# Reading an Antibody Interface on a PaaI Family Thioesterase

How does a binder hold a surface that is greasy and charged at once? The target is a PaaI family thioesterase from Coriobacteriia. At this site its strands place isoleucine, valine and phenylalanine beside glutamate, lysine and arginine. A binder must cover the nonpolar patches without stranding a charge or setting like charges together.

The binder is an antibody Fv, a heavy-chain and a light-chain variable domain. Every complex and every outcome here is computed from models, not measured. Each step is compared with the baseline, the best-ranked design so far. Residues are numbered sequentially along each chain shown.

Target sequence: MREDATLEEVQKKFANDHFASDVVGVRIVEASKGHAICELDVEDRLRNEKGGIMGGAIFTLADFAIVAASAIGQEASVSVNINIEFMSATKGDKLIAEASVDKEGRHLAFYNCFVKDSLGRPIARVTATVMHVA

Starting antibody, the first baseline: VH: QVQLQQSGTELKKPGASVKISCKATGYTDKYYYMEWIKQRPGHGLEWIGEIEPSSGDTNYNENFKGKATFTANTSSNTVYMQLSSLTSEDSAVYYCARNTSRFVLDYWGQGTLVTVSA VL: DIVMTQSQKFMSTSVGDRVSVTCKASQNVWFQVAWYQEKPGQSPKTLIYSASRRASGVPDRFTGSASGTDFTLTITNVQSEDLAEYFCQQRYNVPYTFGGGTKLEIK

The predicted pose of the binder on its target:
Amino acid sequence: MREDATLEEVQKKFANDHFASDVVGVRIVEASKGHAICELDVEDRLRNEKGGIMGGAIFTLADFAIVAASAIGQEASVSVNINIEFMSATKGDKLIAEASVDKEGRHLAFYNCFVKDSLGRPIARVTATVMHVA
Amino acid sequence: QVQLQQSGTELKKPGASVKISCKATGYTDKYYYMEWIKQRPGHGLEWIGEIEPSSGDTNYNENFKGKATFTANTSSNTVYMQLSSLTSEDSAVYYCARNTSRFVLDYWGQGTLVTVSA
Amino acid sequence: DIVMTQSQKFMSTSVGDRVSVTCKASQNVWFQVAWYQEKPGQSPKTLIYSASRRASGVPDRFTGSASGTDFTLTITNVQSEDLAEYFCQQRYNVPYTFGGGTKLEIK
């Protein structure tokens, strides 16, 4: 995507990721080169048999934020490694993820993503390695 | 542009209550959090808590539970903080500050001085 | 509660210098640290969030960095208008606690 892509342009592009956008329900609320913020409403369909939010939903939220952040200013990128640590149960009615680039190299970029619930609780910490492909 | 306009200086006696307002102008965002911060000379800054006006959800620092109460009027884009049972320790400058993303305070109010004296 | 410690209460520097304001967290707060500038007679202004991201309109001479639980605000090419008190804040978990502040004087 262009380095100066607008939020609307980013949202339109990633609406074609139907798993994240439609099945899980992740929304992009901020995006710029190396930075993005995404949200996910807490809904019962995302809960496991114990009543907690399914880890895969939290992962999808964080991954979508990293993908949005890493796509701006790049022709194409792929995730090589993503590690997630689940720290607390979700209690708020919304999950919010911020992805930020830690290091931008020519071929590899390294990202962090922090997930909070709407009560400000630390839900998950994520690190990722992204490869820029021509 | 967003501006946060706080109500003016308050002079109060011990045991009274005070209600501070923070009005947001220039908003187009539907969802945001308003945080409140106390500044006493020599004591630095203290986070009091926050309110999400759209939901009415609040979150208080334990040290301010029973002292501070947040409310919001969404039709006027105004949030309020009430301080009850005032003592001299409540004398401070109080700031409101906004975030729309949970991660950054992007705008600060000008501050409201509250003085509590007999 | 997470304690944020700014061990330097006062610092003095000259225009054109490089200065670093430090802040230590009592536990791992990952990258969830912000820096604020409070000029005399003005309300605080956000400089840095998420440890190293510059807020909108903040000059490039302000940079944030992190190493473990140690956080640093670096000001290069110090200007006379940088006379202020600087605060760190952790935003990892509520309550979002502040450091005690560092007053920067410009000679």

## Light-chain Trp30→Phe

Q: Light-chain Trp30 packs against target Asn112, Cys113, Phe114, Arg125, Val126 and Thr127. Can a smaller aromatic ring do its work?

A: The mutation ranks far worse, and the baseline stands. The model no longer settles on a trustworthy placement, so no new contacts can be read. Phe probably covers too little of the surface that Trp spans.

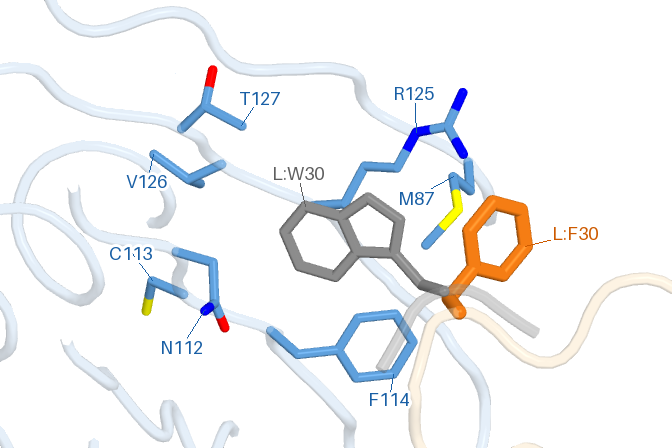
Light-chain Trp30→Phe near target Phe114, Arg125 and Val126, with the old side chain gray, the new one orange and target residues blue. Each close-up shows one of several predicted models, with close polar atoms joined by dashes; only those that persist from model to model count as bonds in the text.

## Heavy-chain Asp57→Arg + light-chain Trp30→His + light-chain Tyr92→Pro

Q: Heavy-chain Asp57 sits near target Asp93, a like charge. Light-chain Trp30 covers its broad patch, and light-chain Tyr92 packs on target Phe114. What happens when all three change?

A: The trio is predicted to destabilize the complex severely, so the baseline is kept. No reliable contacts emerge. Two aromatic side chains beside Phe114 are replaced by less greasy or smaller ones, which may matter, but the effect of Arg57 can't be separated out.

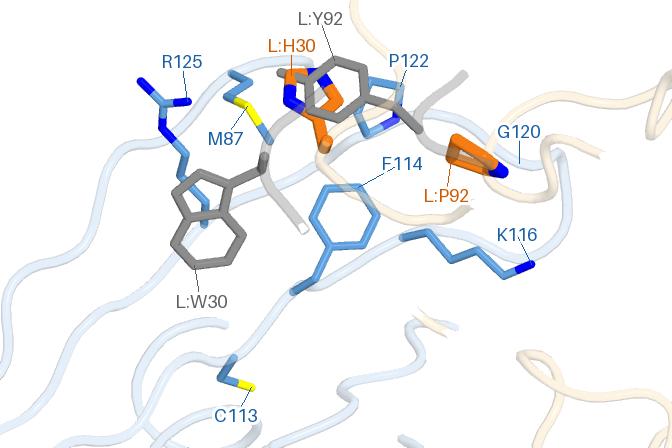
Light-chain Trp30→His and Tyr92→Pro near target Phe114, Arg125 and Pro122.

## Light-chain Tyr96→Phe

Q: The side chain of light-chain Tyr96 hydrogen-bonds to the backbone of target Gly120. What does removing only its hydroxyl do?

A: This ranks far worse, and Tyr96 stays in the baseline. The binding arrangement is too uncertain to list contacts. Phe cannot make the hydroxyl's hydrogen bond, a plausible reason for the fall.

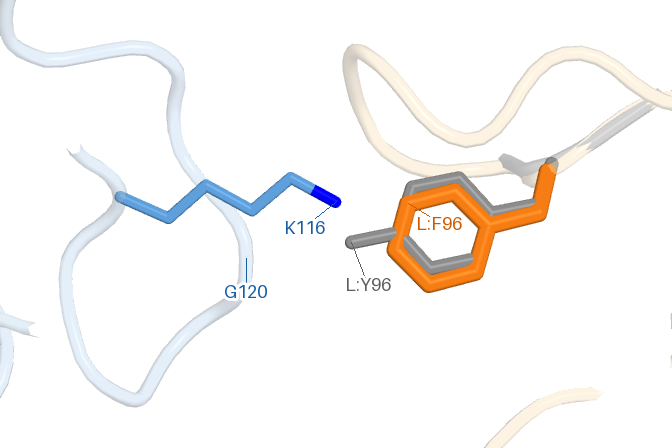
Light-chain Tyr96→Phe, laid onto the earlier design's pose, near target Lys116 and Gly120.

## Heavy-chain Tyr33→His + light-chain Trp30→Phe

Q: Heavy-chain Tyr33 only grazes target Ile96 and Ser118, while light-chain Trp30 is heavily engaged. Does His33 change the picture for Phe30?

A: Not visibly: the pair ranks far worse and is dropped. Again the model gives no dependable contacts. Phe30 alone already fares this badly, so the step says little about His33.

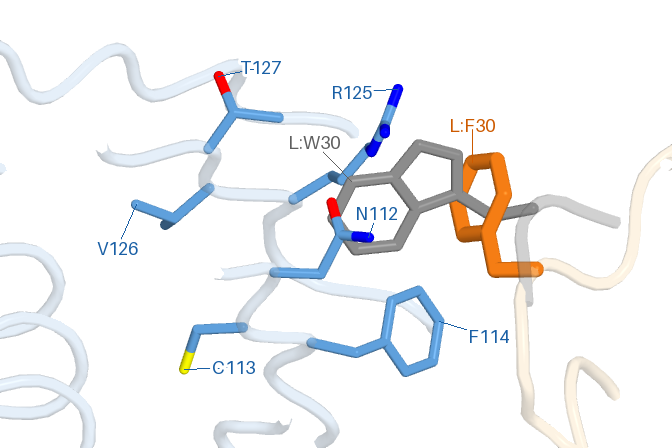
Light-chain Trp30→Phe, from the paired mutation, near target Asn112, Phe114 and Arg125.

## Light-chain Asn28→Glu + light-chain Arg53→Asp

Q: Light-chain Asn28 has no steady target contact, and light-chain Arg53 packs on target His35. How does the site take two acidic replacements?

A: They are predicted to destabilize the complex by a large margin, and the baseline is unchanged. No firm contacts can be assigned. Added negative charge may sit poorly on a site that already holds several glutamates, though the two mutations aren't separated.

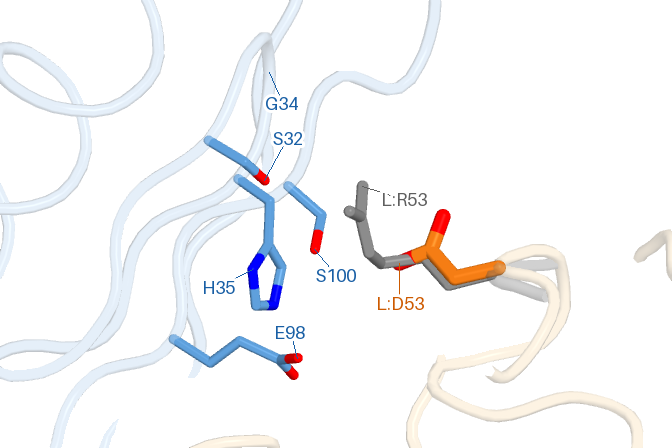
Light-chain Arg53→Asp, laid onto the earlier design's pose, near target His35 and Glu98.

## Heavy-chain Asn59→Glu + light-chain Tyr96→Pro

Q: Both old side chains hydrogen-bond to target backbone, heavy-chain Asn59 at Leu119 and light-chain Tyr96 at Gly120. Can Glu and Pro stand in?

A: The pair ranks far worse and goes no further. The new contacts are unresolved. Pro has no polar side chain to replace Tyr96's bond, and the effect of Glu59 stays hidden.

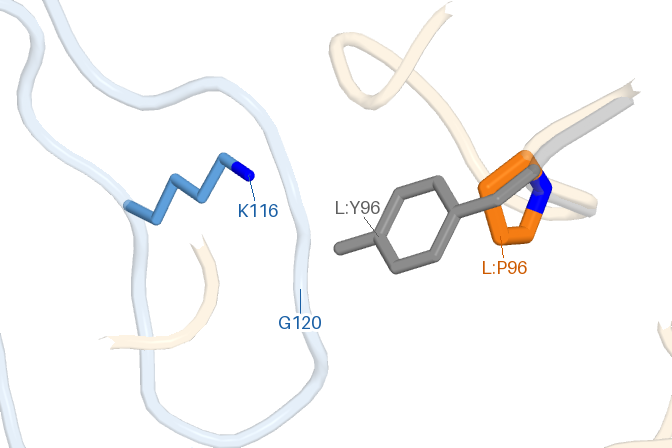
Light-chain Tyr96→Pro, laid onto the earlier design's pose, near target Lys116 and Gly120.

## Heavy-chain Phe103→Ile

Q: Heavy-chain Phe103 packs on target Ile96, Ala97, Glu98, Phe114 and Lys116. What if the ring gives way to a smaller aliphatic side chain?

A: The mutation ranks better, and Ile103 joins the baseline. Ile103 packs on target Ile37 and Glu98. Elsewhere, light-chain Arg91 is no longer close to Lys116, a like charge, and Tyr96 loses its bond to Gly120. Fewer contacts accompany a better prediction, so the contact list doesn't explain the gain.

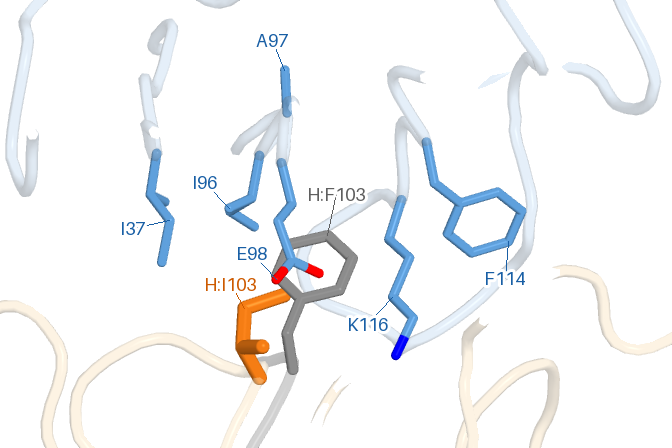
Heavy-chain Phe103→Ile near target Ile37, Ile96 and Glu98.

## Heavy-chain Ser101→Phe

Q: Heavy-chain Ser101 makes only slight contact with target Glu30, Ile37 and Ile96. Is there room for a large aromatic?

A: Phe101 is predicted to stabilize the complex and enters the baseline. It packs on target Val29 and Ile37. A likely reason is the added nonpolar surface against nonpolar neighbors.

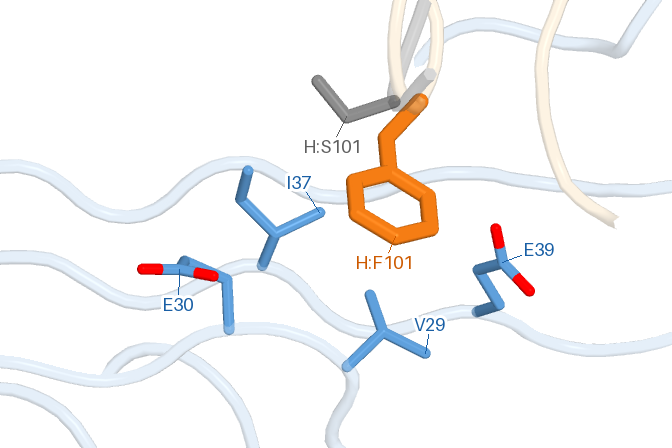
Heavy-chain Ser101→Phe near target Val29, Glu30 and Ile37.

## Heavy-chain Tyr31→Pro + light-chain Asn93→Gly

Q: Heavy-chain Tyr31 hydrogen-bonds to target Arg27 and packs on Glu39 and Lys94. Light-chain Asn93 packs on Pro122. What is lost when both are trimmed?

A: The pair ranks worse, so neither is carried forward. Pro31 just grazes Glu39 and Lys94, and Gly93 has only marginal contact with Gly120 and Pro122. Light-chain Trp30 also loses Cys113, while heavy-chain Lys30 gains a salt bridge with target Glu30. Smaller side chains probably leave less contact, but the blame can't be divided.

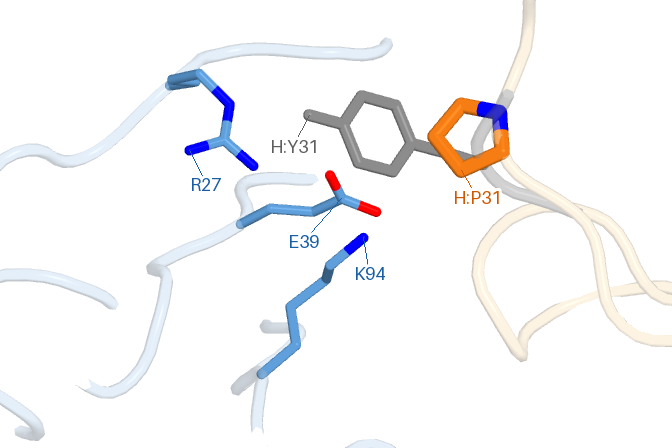
Heavy-chain Tyr31→Pro near target Arg27, Glu39 and Lys94.

## Heavy-chain Tyr31→Pro + heavy-chain Arg102→Phe

Q: Pro31 returns with a new partner. Heavy-chain Arg102 packs on target Ile96 and Ser118, its side chain bonds to the backbone of Ser118, and its own backbone bonds to Lys116. What does Phe102 bring?

A: Together they rank better, and both join the baseline. Phe102 keeps the backbone bond to Lys116 and packs on Ser118, Leu119 and Gly120, while Pro31 has no steady contact. Light-chain Tyr92 trades Pro122 for Arg125, and Tyr96 regains its bond to Gly120. Removing a positive charge near Lys116 may help, though the pair shares the credit.

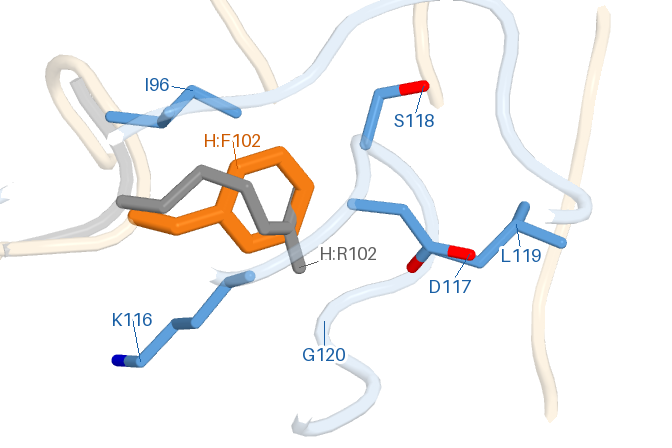
Heavy-chain Arg102→Phe near target Lys116, Ser118 and Leu119.

## Heavy-chain Ile103→Ala + light-chain Trp30→Glu + light-chain Asn93→Gly

Q: Ile103 packs on target Ile37 and Glu98, Trp30 on its broad patch, and Asn93 on Pro122. How much can be pared away?

A: Not this much, by the prediction: the trio ranks far worse, and the baseline holds. No believable set of contacts results. Replacing large nonpolar side chains with a small one and a charged one is a likely cause, but the shares are unknown.

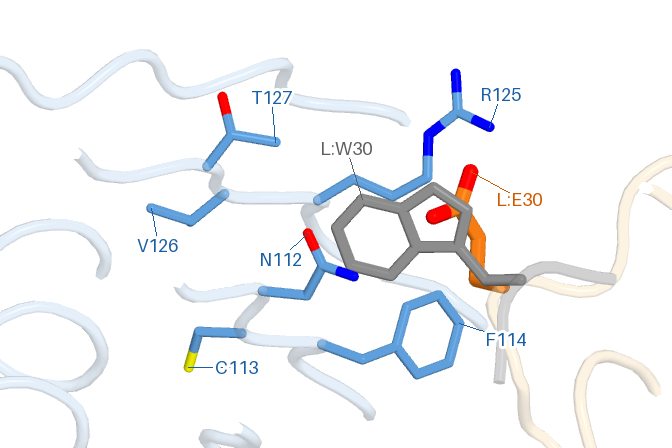
Light-chain Trp30→Glu, laid onto the earlier design's pose, near target Phe114, Arg125 and Val126.

## Heavy-chain Phe102→Asn + heavy-chain Ile103→Asn + light-chain Tyr96→Ser

Q: Phe102 packs on Ser118, Leu119 and Gly120, Ile103 on Ile37 and Glu98, and Tyr96 bonds to and packs on Gly120. Would small polar side chains serve here?

A: The set is predicted to destabilize the complex greatly and is discarded. Its contacts remain undefined. Asn offers less nonpolar surface than Phe or Ile, a probable handicap, but no single mutation can be blamed.

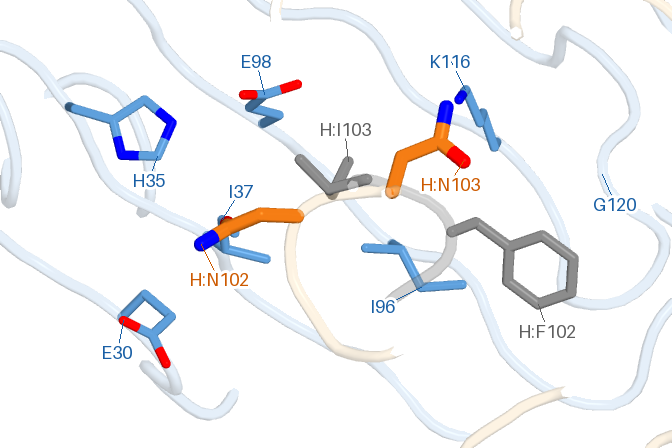
Heavy-chain Phe102→Asn and Ile103→Asn, laid onto the earlier design's pose, near target Ile37, Ile96 and Lys116.

## Heavy-chain Ile103→Leu

Q: Ile103 packs on target Ile37 and Glu98. Leu has the same size and the same greasy character, so does the branching matter?

A: Leu103 ranks worse, and Ile103 stays. The new side chain packs on the same two residues, so the contacts don't explain the drop. A subtle difference in shape is possible.

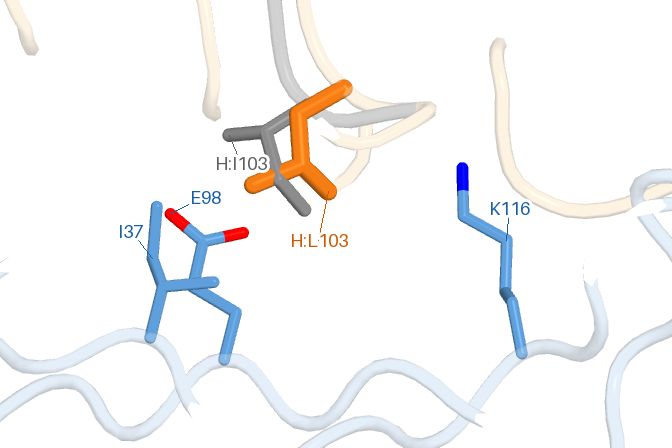
Heavy-chain Ile103→Leu near target Ile37, Glu98 and Lys116.

## Heavy-chain Tyr33→Gln + heavy-chain Phe101→Ser + light-chain Tyr49→Met

Q: Tyr33 packs on target Ser118, Phe101 on Val29, Glu30, Ile37 and Glu39, and light-chain Tyr49 lightly meets His35 and Glu98. What follows if all three rings go?

A: The ranking is essentially level, and the baseline stays as it was. Gln33 bonds to the backbone of Ser118, Ser101 touches Glu30 and Ile96 only faintly, and Met49 finds no steady contact. Phe102 gains Lys94 but loses its backbone bond to Lys116; light-chain Arg53 swaps a bond to Gly34's backbone for one to His35, and Tyr92 gains Met87. Gains and losses may cancel.

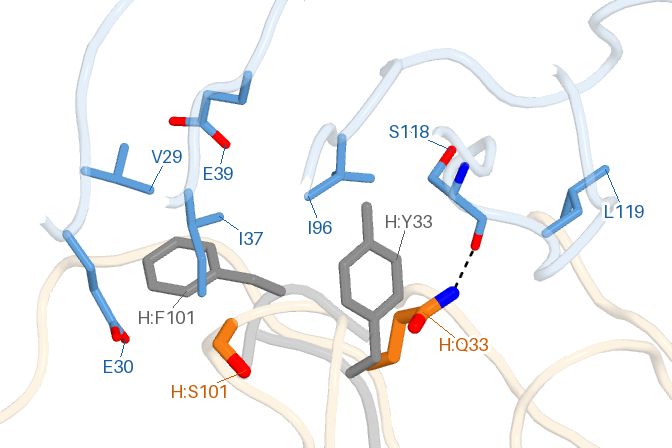
Heavy-chain Phe101→Ser and Tyr33→Gln near target Val29, Ile37 and Ser118.

## Heavy-chain Phe102→Tyr + light-chain Tyr92→Trp

Q: Phe102 packs on Ser118, Leu119 and Gly120 and bonds to Lys116 through its backbone. Tyr92 packs on Phe114 and Arg125 and bonds to Arg125. Is one aromatic as good as another?

A: This pair ranks far worse and is rejected. Tyr102 packs on Ile96 and Ser118 without the backbone bond; Trp92 keeps Phe114 and gains a backbone bond to Lys116, but loses Arg125. Trp30 also gives up Asn112, Cys113 and Val126. New contacts from heavy-chain Tyr33 to Ser118, Asp57 to Leu119 and light-chain Tyr49 to Glu30 don't make up for it. The added size and polarity may disturb the fit, but the two aren't separated.

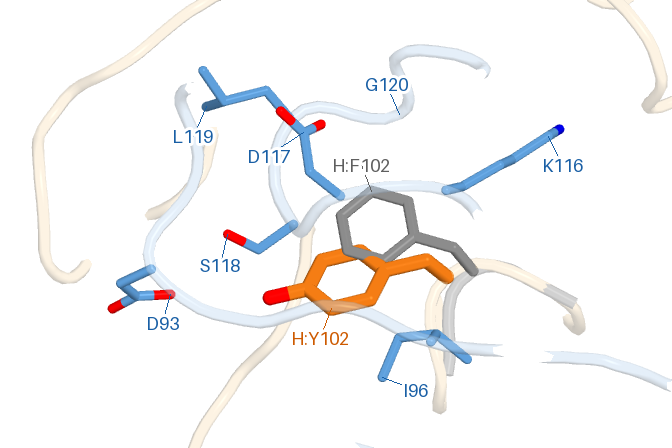
Heavy-chain Phe102→Tyr near target Ile96, Lys116 and Ser118.

## Light-chain Asn28→Tyr + light-chain Phe31→His

Q: Asn28 barely reaches target Arg125, while Phe31 packs on Glu98, Ser100, Asn112 and Phe114. Does a polar ring at 31 pay its way?

A: The pair is predicted to destabilize the complex strongly, and the baseline remains. His31 hydrogen-bonds to Asn112 but loses its packing, and Tyr28 has no steady contact. Arg53 loses its bond to Gly34, and Tyr92 its packing on Arg125. One polar bond probably doesn't repay the lost nonpolar surface, with Tyr28's part unknown.

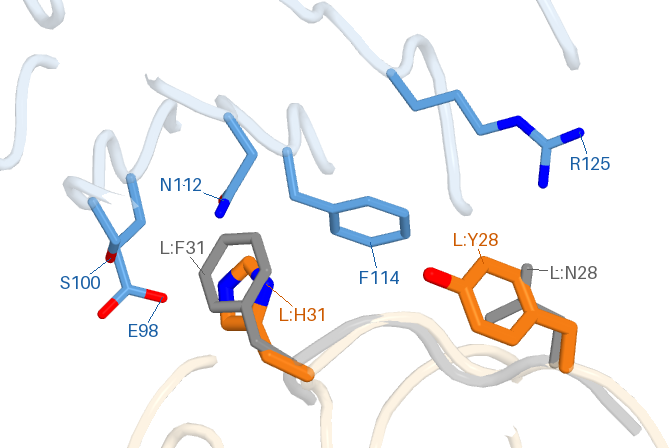
Light-chain Phe31→His and Asn28→Tyr near target Glu98, Asn112 and Phe114.

## Heavy-chain Tyr33→Ser + heavy-chain Met34→Thr + heavy-chain Thr100→Ser

Q: Tyr33 packs on target Ser118, while Met34 and Thr100 have no steady target contact. Can such quiet positions matter?

A: The trio ranks better, and all three mutations are carried forward. Ser33 scarcely meets Ser118, and Thr34 and Ser100 touch nothing steadily. Nearby, Pro31 and Phe102 gain packing on Lys94, and Ile103 on Ile96. Less bulk at 33 may let the neighbors settle, but this is only an inference.

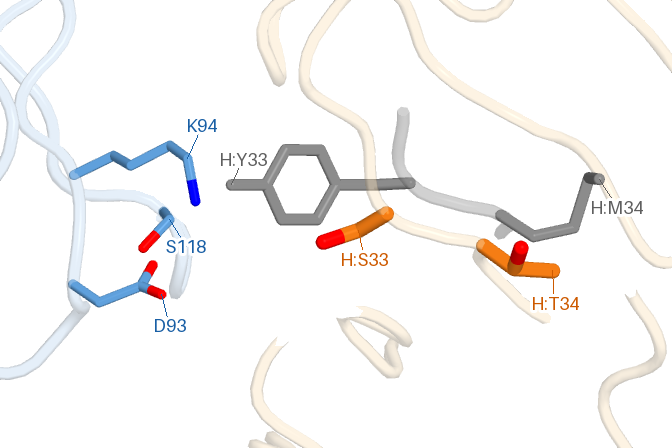
Heavy-chain Tyr33→Ser and Met34→Thr near target Asp93, Lys94 and Ser118.

## What this target wants from a binder

The last baseline is the best design overall, and it ranks far better than the start in the predictions. It carries heavy-chain Tyr31→Pro, Tyr33→Ser, Met34→Thr, Thr100→Ser, Ser101→Phe, Arg102→Phe and Phe103→Ile, with the light chain unchanged.

Best design: VH: QVQLQQSGTELKKPGASVKISCKATGYTDKPYSTEWIKQRPGHGLEWIGEIEPSSGDTNYNENFKGKATFTANTSSNTVYMQLSSLTSEDSAVYYCARNSFFIVLDYWGQGTLVTVSA VL: DIVMTQSQKFMSTSVGDRVSVTCKASQNVWFQVAWYQEKPGQSPKTLIYSASRRASGVPDRFTGSASGTDFTLTITNVQSEDLAEYFCQQRYNVPYTFGGGTKLEIK

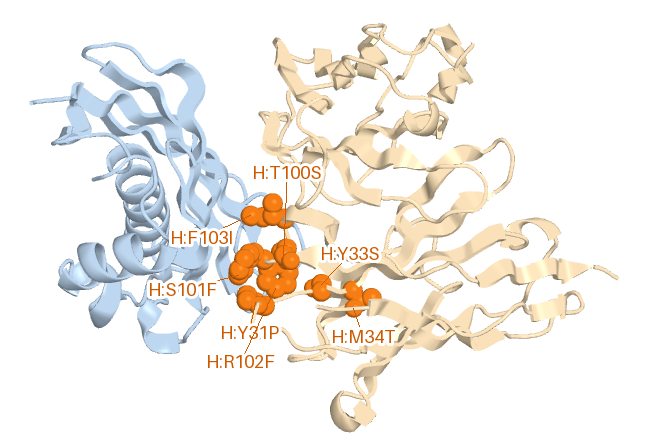
The whole final complex, with the target pale blue, the binder pale orange and the side chains that differ from the start as orange spheres.

The predictions favor a light chain that keeps its aromatic anchors. Position 30 wants Trp: Phe fails alone, and His and Glu fail in company. Position 96 wants Tyr: Phe fails alone, and Pro and Ser fail alongside other mutations. Phe31 and Tyr92 also look worth keeping, on weaker evidence, since their replacements were tried only in combinations.

On the heavy chain, positions 101 to 103 favor nonpolar side chains. Ile103 has the clearest support, ranking above both Phe and Leu in single changes. Phe102 looks better than Arg, Asn or Tyr, but always with other mutations present. Phe101 helps when added alone, yet a combination that removes it ranks about level, so its value depends on context. So does that of Pro31, which loses beside Gly93 and wins beside Phe102.

What to avoid, then, is shrinking the light-chain anchors, putting small polar side chains in the greasy heavy-chain stretch, and, more tentatively, adding acid near the target's glutamates. Heavy-chain Glu52 and Asp57 still sit near target Asp93, and light-chain Arg91 near Lys116. Glu52 also forms a salt bridge with Lys94, so a like-charge neighbor alone doesn't mark a residue for replacement.